# Reading a nanobody interface on an HMA domain

The surface this nanobody covers is almost entirely helical. One stretch is rich in histidines, and another mixes aliphatic side chains with acidic ones. It belongs to an HMA domain-containing protein from Bacteroidota, and the sequence shown may be just one domain of that protein.

Target sequence: MVEVFKTNVREHHHAKLLVHHIHQNFCEYKANFDLDDCDNILRVKSSTGQVEATVLIDLLKELGFDAEVLPDE

Starting nanobody: EVQLVESGGGLVQPGGSLTLSCAASGFTGPINLMAWYRQAPGKKRELVAGITSDGFASYMDSVKGRFTISRDNAKNSVYLQMNSLRAEDTAVYYCAALIRERGRLSLYWGQGTLVTVSS

Predicted complex (target, then binder):
Amino acid sequence: MVEVFKTNVREHHHAKLLVHHIHQNFCEYKANFDLDDCDNILRVKSSTGQVEATVLIDLLKELGFDAEVLPDE
Amino acid sequence: EVQLVESGGGLVQPGGSLTLSCAASGFTGPINLMAWYRQAPGKKRELVAGITSDGFASYMDSVKGRFTISRDNAKNSVYLQMNSLRAEDTAVYYCAALIRERGRLSLYWGQGTLVTVSS
């Protein structure tokens, strides 16, 4: 399953730190940022099931970043 | 209870150097992420540098090349070597640690240590 988030993460070094942190805390998740997108997109894929969007939003908020789920078409 | 204690702040001249230290205690298990934040008067607190338990380090652009974050996992400590200090680096520096306890991920803060860069 894949969840897509709009974020306010603008800098590559923040994105790298956040991706590394997500992978350490959620071994079944694969995350990446698309900072070329105007919405600073975070994509998270789970290999085993659902992506817990609320947990990820809270994790980013703790580090000073905002995220919100973007609906799929 | 989790405690983070910073030290090493002070007054330094432009171009000078300081080393900040932070020791974490009152928890079990390893800390996944340790970081240094800073807050200048009238400004928002900002992430200066972060380091993961396996040593991946990231820096804000304005300090890259001047600051070095490191950690000693055996002592649960994080350090910030600050070189080529500028007046704009003046702030209260806060140690932070991201700790998972009973499935909950929480960020813990130290009390802050003041760094003043002035002639």

Numbering runs sequentially along each chain and follows no antibody scheme. On the target, the two stretches span His13 to Asn25 and Val55 to Leu63. Every mutation is in the binder, and each round builds on the current lead, initially the starting nanobody. Nothing here is measured: structures and outcomes alike are computed predictions.

## The binder's CDR loops

Is the variant with leucine in place of Asn32 predicted to bind more strongly than the current lead? No, the two are about equivalent. This CDR1 mutation trades an amide for a hydrocarbon, but neither design has a reliable placement on the target, so contacts cannot explain the result.

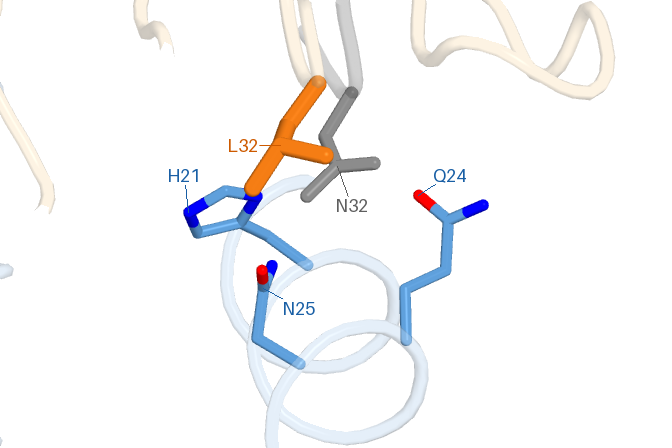
Leucine (orange) in place of Asn32 (gray), with target His21, Gln24 and Asn25 (blue). Only one of the repeated predictions is pictured each time, with dashes for its possible hydrogen bonds; the text goes by what most predictions agree on, which may be fewer bonds.

How does tyrosine in place of Asp54 alter the modelled interaction? It diminishes it. CDR2 exchanges a small acid for a large aromatic ring, and with both placements uncertain, either charge or size could be responsible.

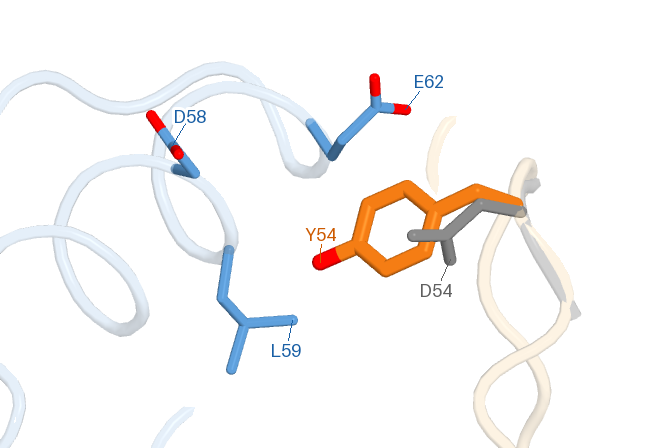
Tyrosine in place of Asp54, the old binder laid onto the new pose, with target Asp58, Leu59 and Glu62.

Is the binder expected to be worse with alanine in place of Ser58? No, it is predicted to bind about the same. Removing this CDR2 hydroxyl leaves the nanobody's position unresolved.

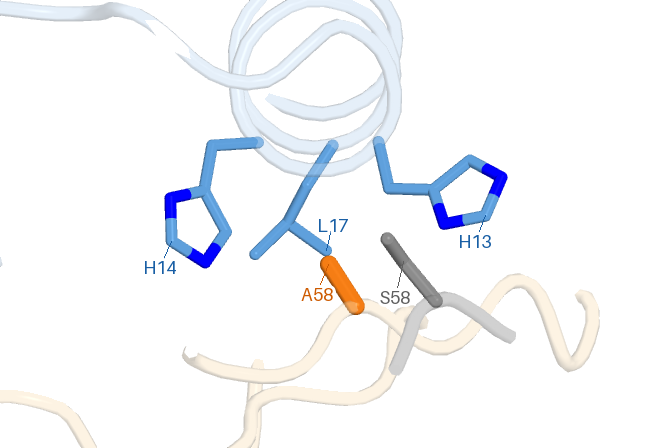
Alanine in place of Ser58, with target His13, His14 and Leu17.

Does tyrosine in place of Leu33 give a stronger predicted binder? No, a weaker one. The larger, more polar side chain may fit CDR1 poorly, though there are no trustworthy contacts to check.

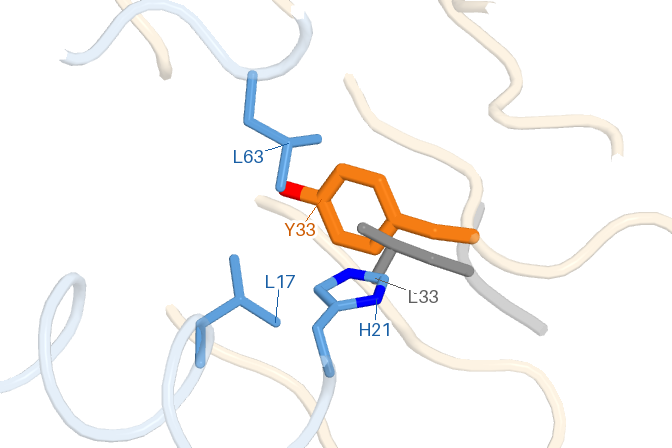
Tyrosine in place of Leu33, with target Leu17, His21 and Leu63.

What does valine in place of Leu107 do to the computed interaction? It leaves it essentially unaltered. This CDR3 side chain becomes shorter but stays aliphatic, and the complex remains ill defined.

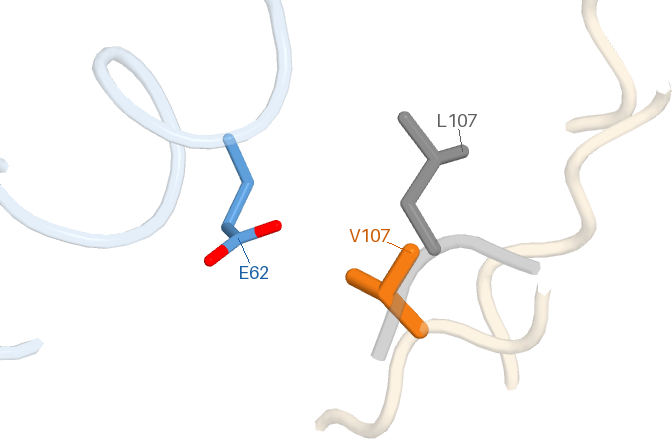
Valine in place of Leu107, with target Glu62.

Is predicted binding worse with leucine in place of Ser58? Yes, it is worse. Since alanine is tolerated, bulk is a plausible cause, but no dependable structure confirms it. The starting nanobody remains the current lead.

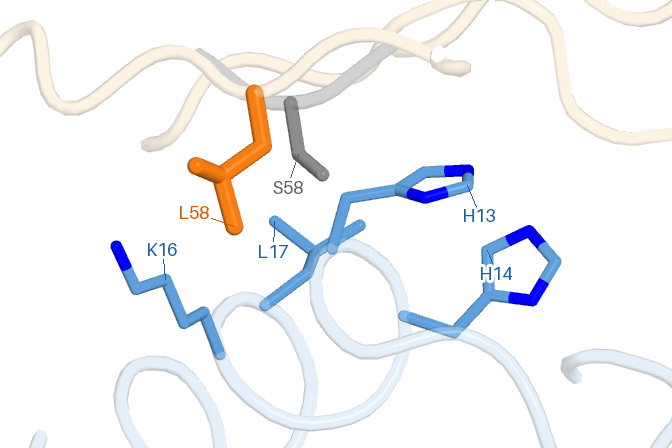
Leucine in place of Ser58, with target His13, His14, Lys16 and Leu17.

## CDR3 and CDR2 across the helices

Is the variant with serine in place of Thr52 and tyrosines in place of Arg104 and Leu105 a stronger predicted binder? Yes, far stronger, and it becomes the current lead, carrying all three mutations forward.

The previously unsettled nanobody now takes a well-defined position. Its Tyr105 hydrogen-bonds to target His21 and lies against His21, Val55, Leu59 and Glu62, while its backbone hydrogen-bonds to target Asp58. Binder Ser52 only grazes target His20 and Gln24, as Tyr104 does target Asp58. Tyrosine plausibly suits position 105 because its ring can cover nonpolar surface while its hydroxyl reaches a polar partner. Still, the mutations arrive together, so none can take the credit alone.

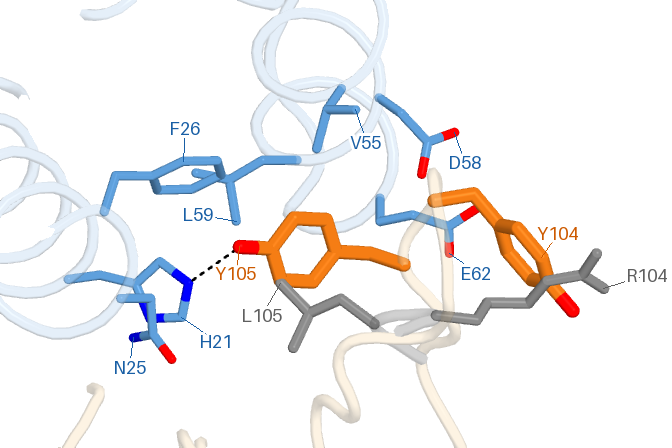
Tyrosines in place of Arg104 and Leu105, with target His21, Val55, Asp58, Leu59 and Glu62.

How is the modelled interaction affected by threonine in place of Ser52, arginine in place of Glu101 and isoleucine in place of Leu107? It is about unchanged, and the current lead stays. Thr52 rests more fully on target His20 than serine does, and binder Asp54 gains packing there. Ile107 keeps leucine's contact with target Glu62 but loses the backbone hydrogen bond. Neither residue at 101 engages the target consistently. Small gains and losses may cancel.

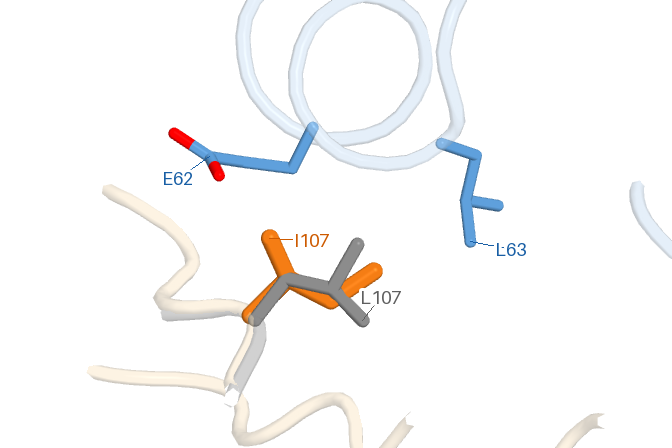
Isoleucine in place of Leu107, with target Glu62 and Leu63.

Is the binder worse with lysine in place of Ser52, histidine in place of Ser58 and leucine in place of Gly103? Yes, it is predicted to bind far worse. In the current lead, Ser58 hydrogen-bonds to the backbone of target His13 and touches Leu17, while Ser52 skims target His20 and Gln24, and Gly103 skims target Val55. The variant has no reliable placement. All three residues grow, which suggests crowding without showing where.

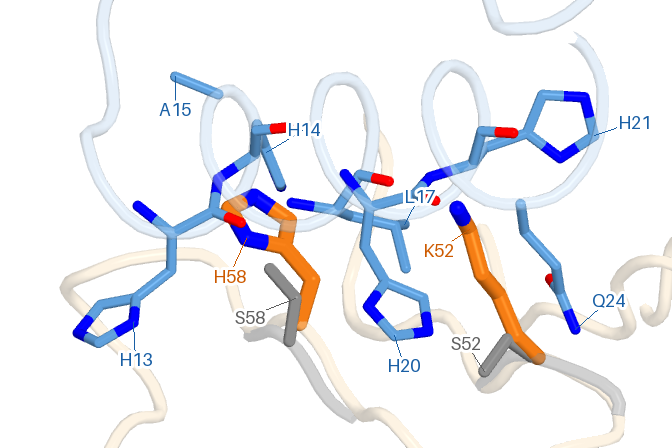
Lysine in place of Ser52 and histidine in place of Ser58, laid onto the earlier pose, with target His13, Leu17, His20 and Gln24.

Does lysine in place of Leu107 strengthen predicted binding? No, it weakens it. Leucine lies against target Glu62 and hydrogen-bonds to it through the binder's backbone. Lysine also lies there, but bonds to the glutamate's backbone, with no salt bridge evident. A nearby acid does not guarantee a reward for positive charge, and this position seems to prefer a nonpolar side chain.

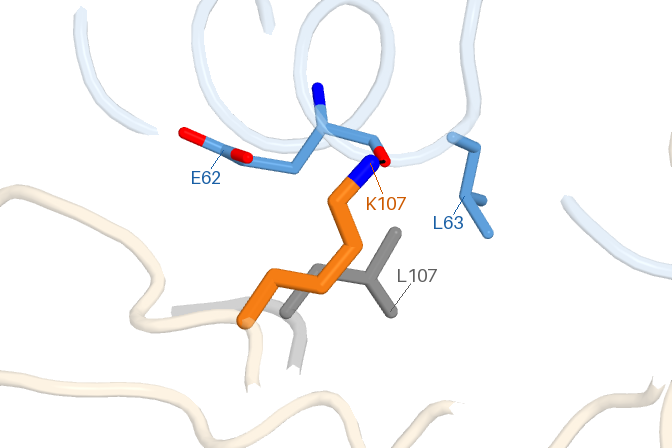
Lysine in place of Leu107, with target Glu62 and Leu63.

What happens to the computed interaction with lysine in place of Ser52, glutamine in place of Asp54 and tryptophan in place of Leu107? It is greatly diminished. The nanobody no longer docks convincingly, whereas the current lead hydrogen-bonds to target His20 through Asp54 and to target Glu62 through the Leu107 backbone. Lys52, replacing a serine that makes only light contact, again accompanies a large drop, but its own effect is not isolated.

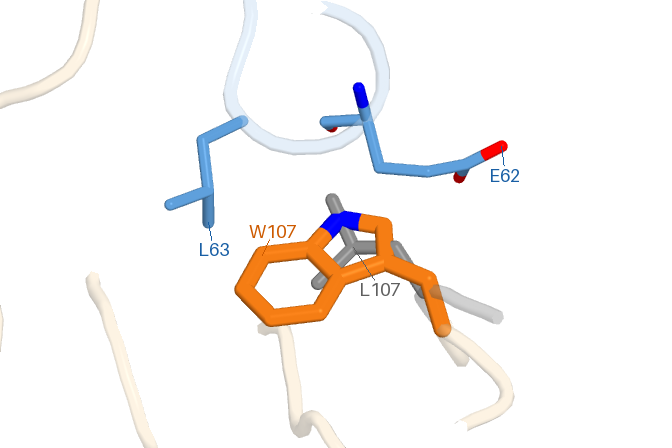
Tryptophan in place of Leu107, laid onto the earlier pose, with target Glu62 and Leu63.

## Along the histidine-rich helix

Is the current lead made worse by leucine in place of Asn32? No, it is predicted to bind better, and the mutation is carried forward. Asparagine touches target His21 and hydrogen-bonds to Asn25, while leucine keeps only the His21 contact. Elsewhere, binder Asp54 gains packing on target His20, and Tyr105 on target Asp58. Binder Tyr37 and Arg100 lose hydrogen bonds to the target backbone at Leu63 and Asn25 respectively, and binder Leu98 parts from Leu63.

A nonpolar neighbor may suit the histidine ring, though these mixed changes do not fully explain the gain. The same mutation is neutral in the starting nanobody, so its value appears to depend on the surrounding interface.

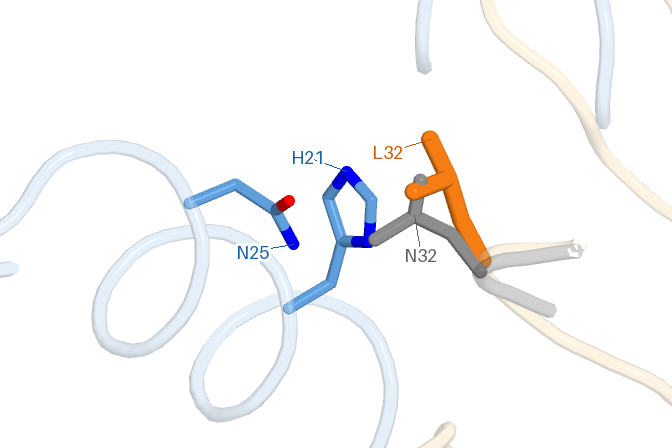
Leucine in place of Asn32, with target His21 and Asn25.

Is the variant with alanine in place of Ser58 expected to bind more strongly than the current lead? Yes, more strongly, and it becomes the current lead. Serine's hydrogen bond to the backbone of target His13 gives way to packing against that residue. Position 58 still touches target Leu17, although binder Leu33 no longer does. A methyl group may be cheaper to bury than a hydroxyl, an advantage that perhaps emerges only once the nanobody is well seated.

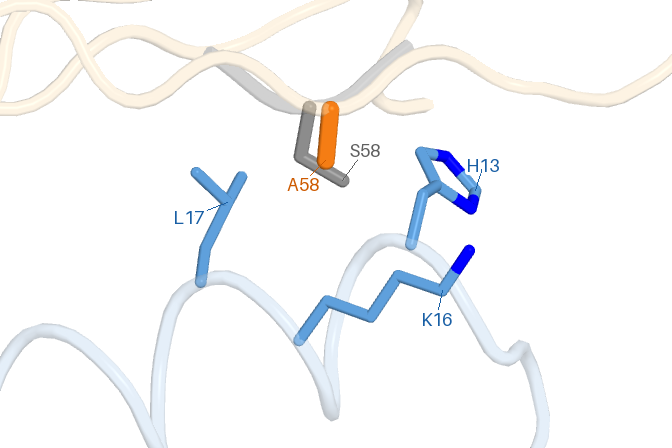
Alanine in place of Ser58, with target His13, Lys16 and Leu17.

## Around target Leu63 and Leu17

How does alanine in place of Leu107 change the predicted interaction? It diminishes it. Leucine now reaches both Glu62 and Leu63 of the target. Alanine keeps the packing and backbone hydrogen bond at Glu62 but falls short of Leu63. That lost hydrophobic contact probably outweighs the contact binder Tyr105 gains with target Val55.

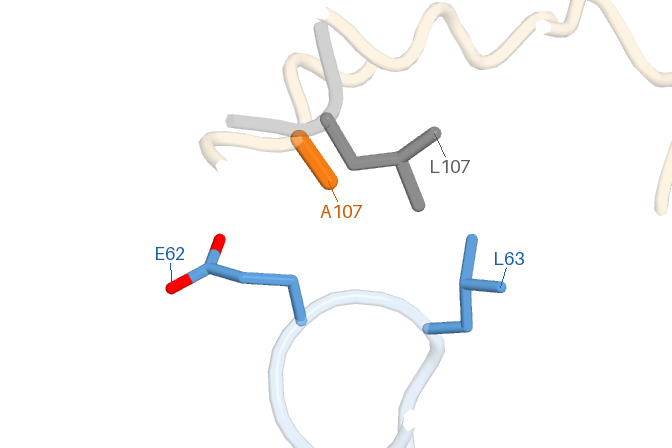
Alanine in place of Leu107, with target Glu62 and Leu63.

Does modelled binding suffer with threonine in place of Asp54, tyrosine in place of Ala58 and arginine in place of Leu107? Yes, it is far worse. The original residues hold target His20, the His13 and Leu17 patch, and the Glu62 and Leu63 pair respectively. With all three changed, no clear binding arrangement remains, and the blame cannot be divided.

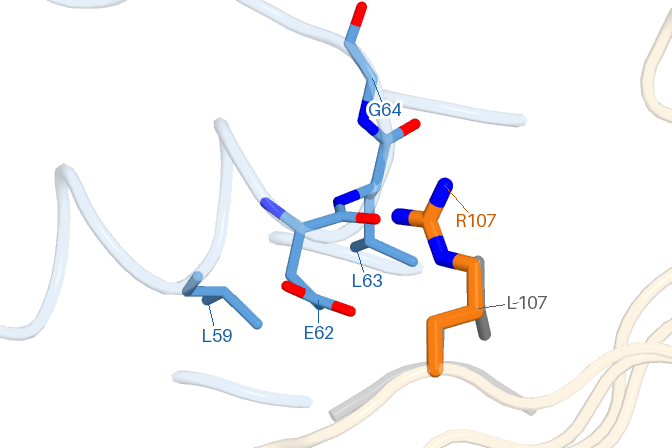
Arginine in place of Leu107, laid onto the earlier pose, with target Leu59, Glu62 and Leu63.

Does phenylalanine in place of Gly50 make a stronger predicted binder? No, a weaker one. This CDR2 glycine scarcely reaches target Leu17. The ring contacts target Lys16 and Leu17, and binder Leu33 regains Leu17. However, binder Phe56 loses both Lys16 and Leu17, and Asp54 loses its packing on target His20. The new ring seems to displace one that already serves this surface.

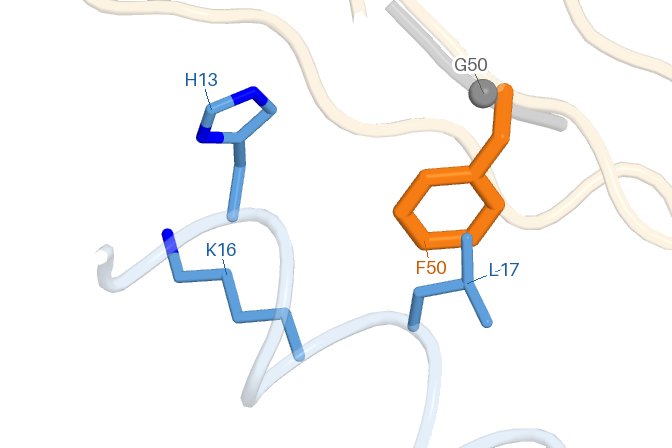
Phenylalanine in place of Gly50, with target His13, Lys16 and Leu17.

What effect does glycine in place of Arg102 have on the computed interaction? It leaves it about the same, and the mutation is not kept. Neither residue makes lasting contact with the target, which probably explains why this part of CDR3 can spare a long, charged side chain.

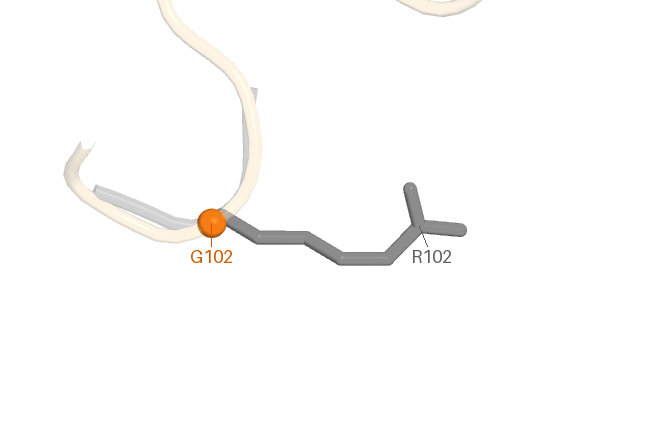
Glycine in place of Arg102, with no target residue close enough to draw.

Is the binder worse with leucine in place of Gly50? Yes, it is predicted to bind far worse. With glycine, the nanobody is seated and position 50 just brushes target Leu17; with leucine, its placement becomes uncertain. Together with the phenylalanine result, this suggests little room for a large side chain.

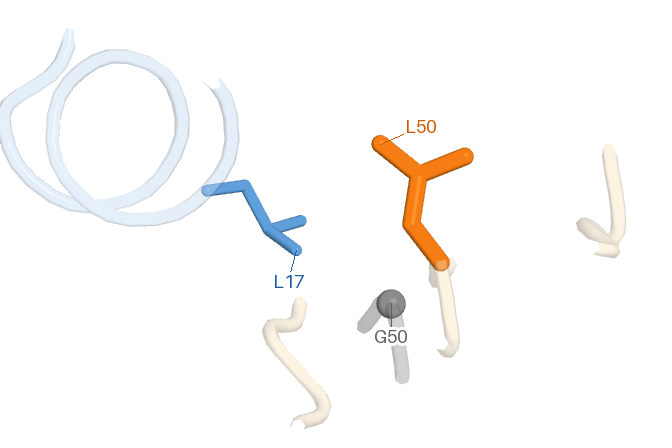
Leucine in place of Gly50, with target Leu17.

Is predicted binding stronger with arginine in place of Ser53, lysine in place of Tyr105 and aspartate in place of Leu107? No, it is far weaker, and the variant lacks a dependable placement. The mutations remove the serine that hydrogen-bonds to target Gln24, the ring that spans target His21 and Leu59, and the leucine beside target Glu62 and Leu63. Aspartate might also repel Glu62, but this round cannot separate the effects.

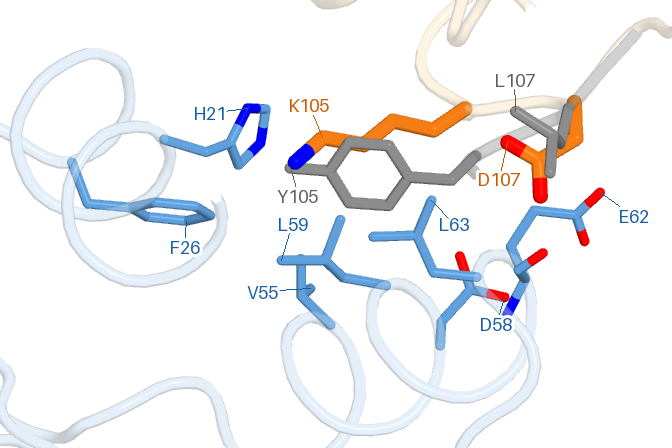
Lysine in place of Tyr105 and aspartate in place of Leu107, laid onto the earlier pose, with target His21, Asp58, Leu59, Glu62 and Leu63.

## The whole interface

The best design of the series carries leucine in place of Asn32, serine in place of Thr52, alanine in place of Ser58, and tyrosines in place of Arg104 and Leu105. It is predicted to bind far better than the starting nanobody, through a confidently modelled interface.

Its sequence: EVQLVESGGGLVQPGGSLTLSCAASGFTGPILLMAWYRQAPGKKRELVAGISSDGFAAYMDSVKGRFTISRDNAKNSVYLQMNSLRAEDTAVYYCAALIRERGYYSLYWGQGTLVTVSS

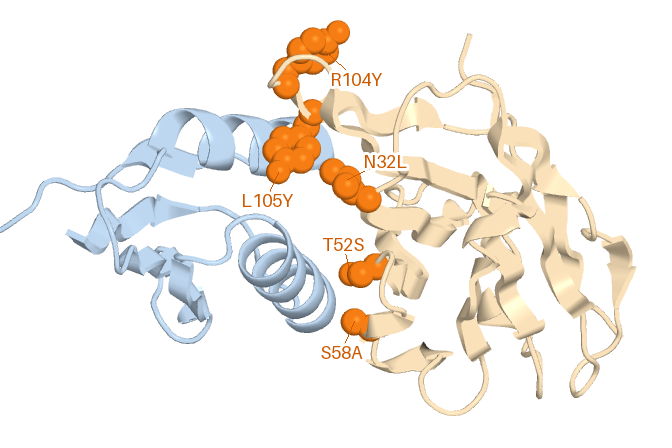
The final complex, with the target pale blue, the binder pale orange and the side chains that differ from the start as orange spheres.

The predictions favor a binder that engages both helical stretches. In CDR3, Tyr105 links target His21 to Asp58, Leu59 and Glu62, although its contribution is never tested alone. Position 107 favors a medium-sized aliphatic side chain beside target Glu62 and Leu63: leucine outperforms alanine and lysine, and isoleucine appears tolerated.

Along the histidine-rich helix, the predictions favor nonpolar Leu32 against target His21 and small Ala58 against target His13 and Leu17. Polar Ser53 and Asp54 supply hydrogen bonds to target Gln24 and His20 respectively. Aromatic Phe56 covers target Lys16, Leu17 and His20, with Gly50 apparently leaving it room. The binder's framework also takes part, with Leu47 on target His13 and His14 and Met60 on His13, though its Lys64 sits near the like charge of target Lys16.

The predictions disfavor bulk at binder positions 50 and 58, a lysine or very short side chain at 107, and, at least in the starting nanobody, tyrosine at 33 or 54. Combinations that put lysine at 52 or 105 also fare poorly. Positions 101 and 102 make no persistent contact and appear to be the more forgiving places to vary.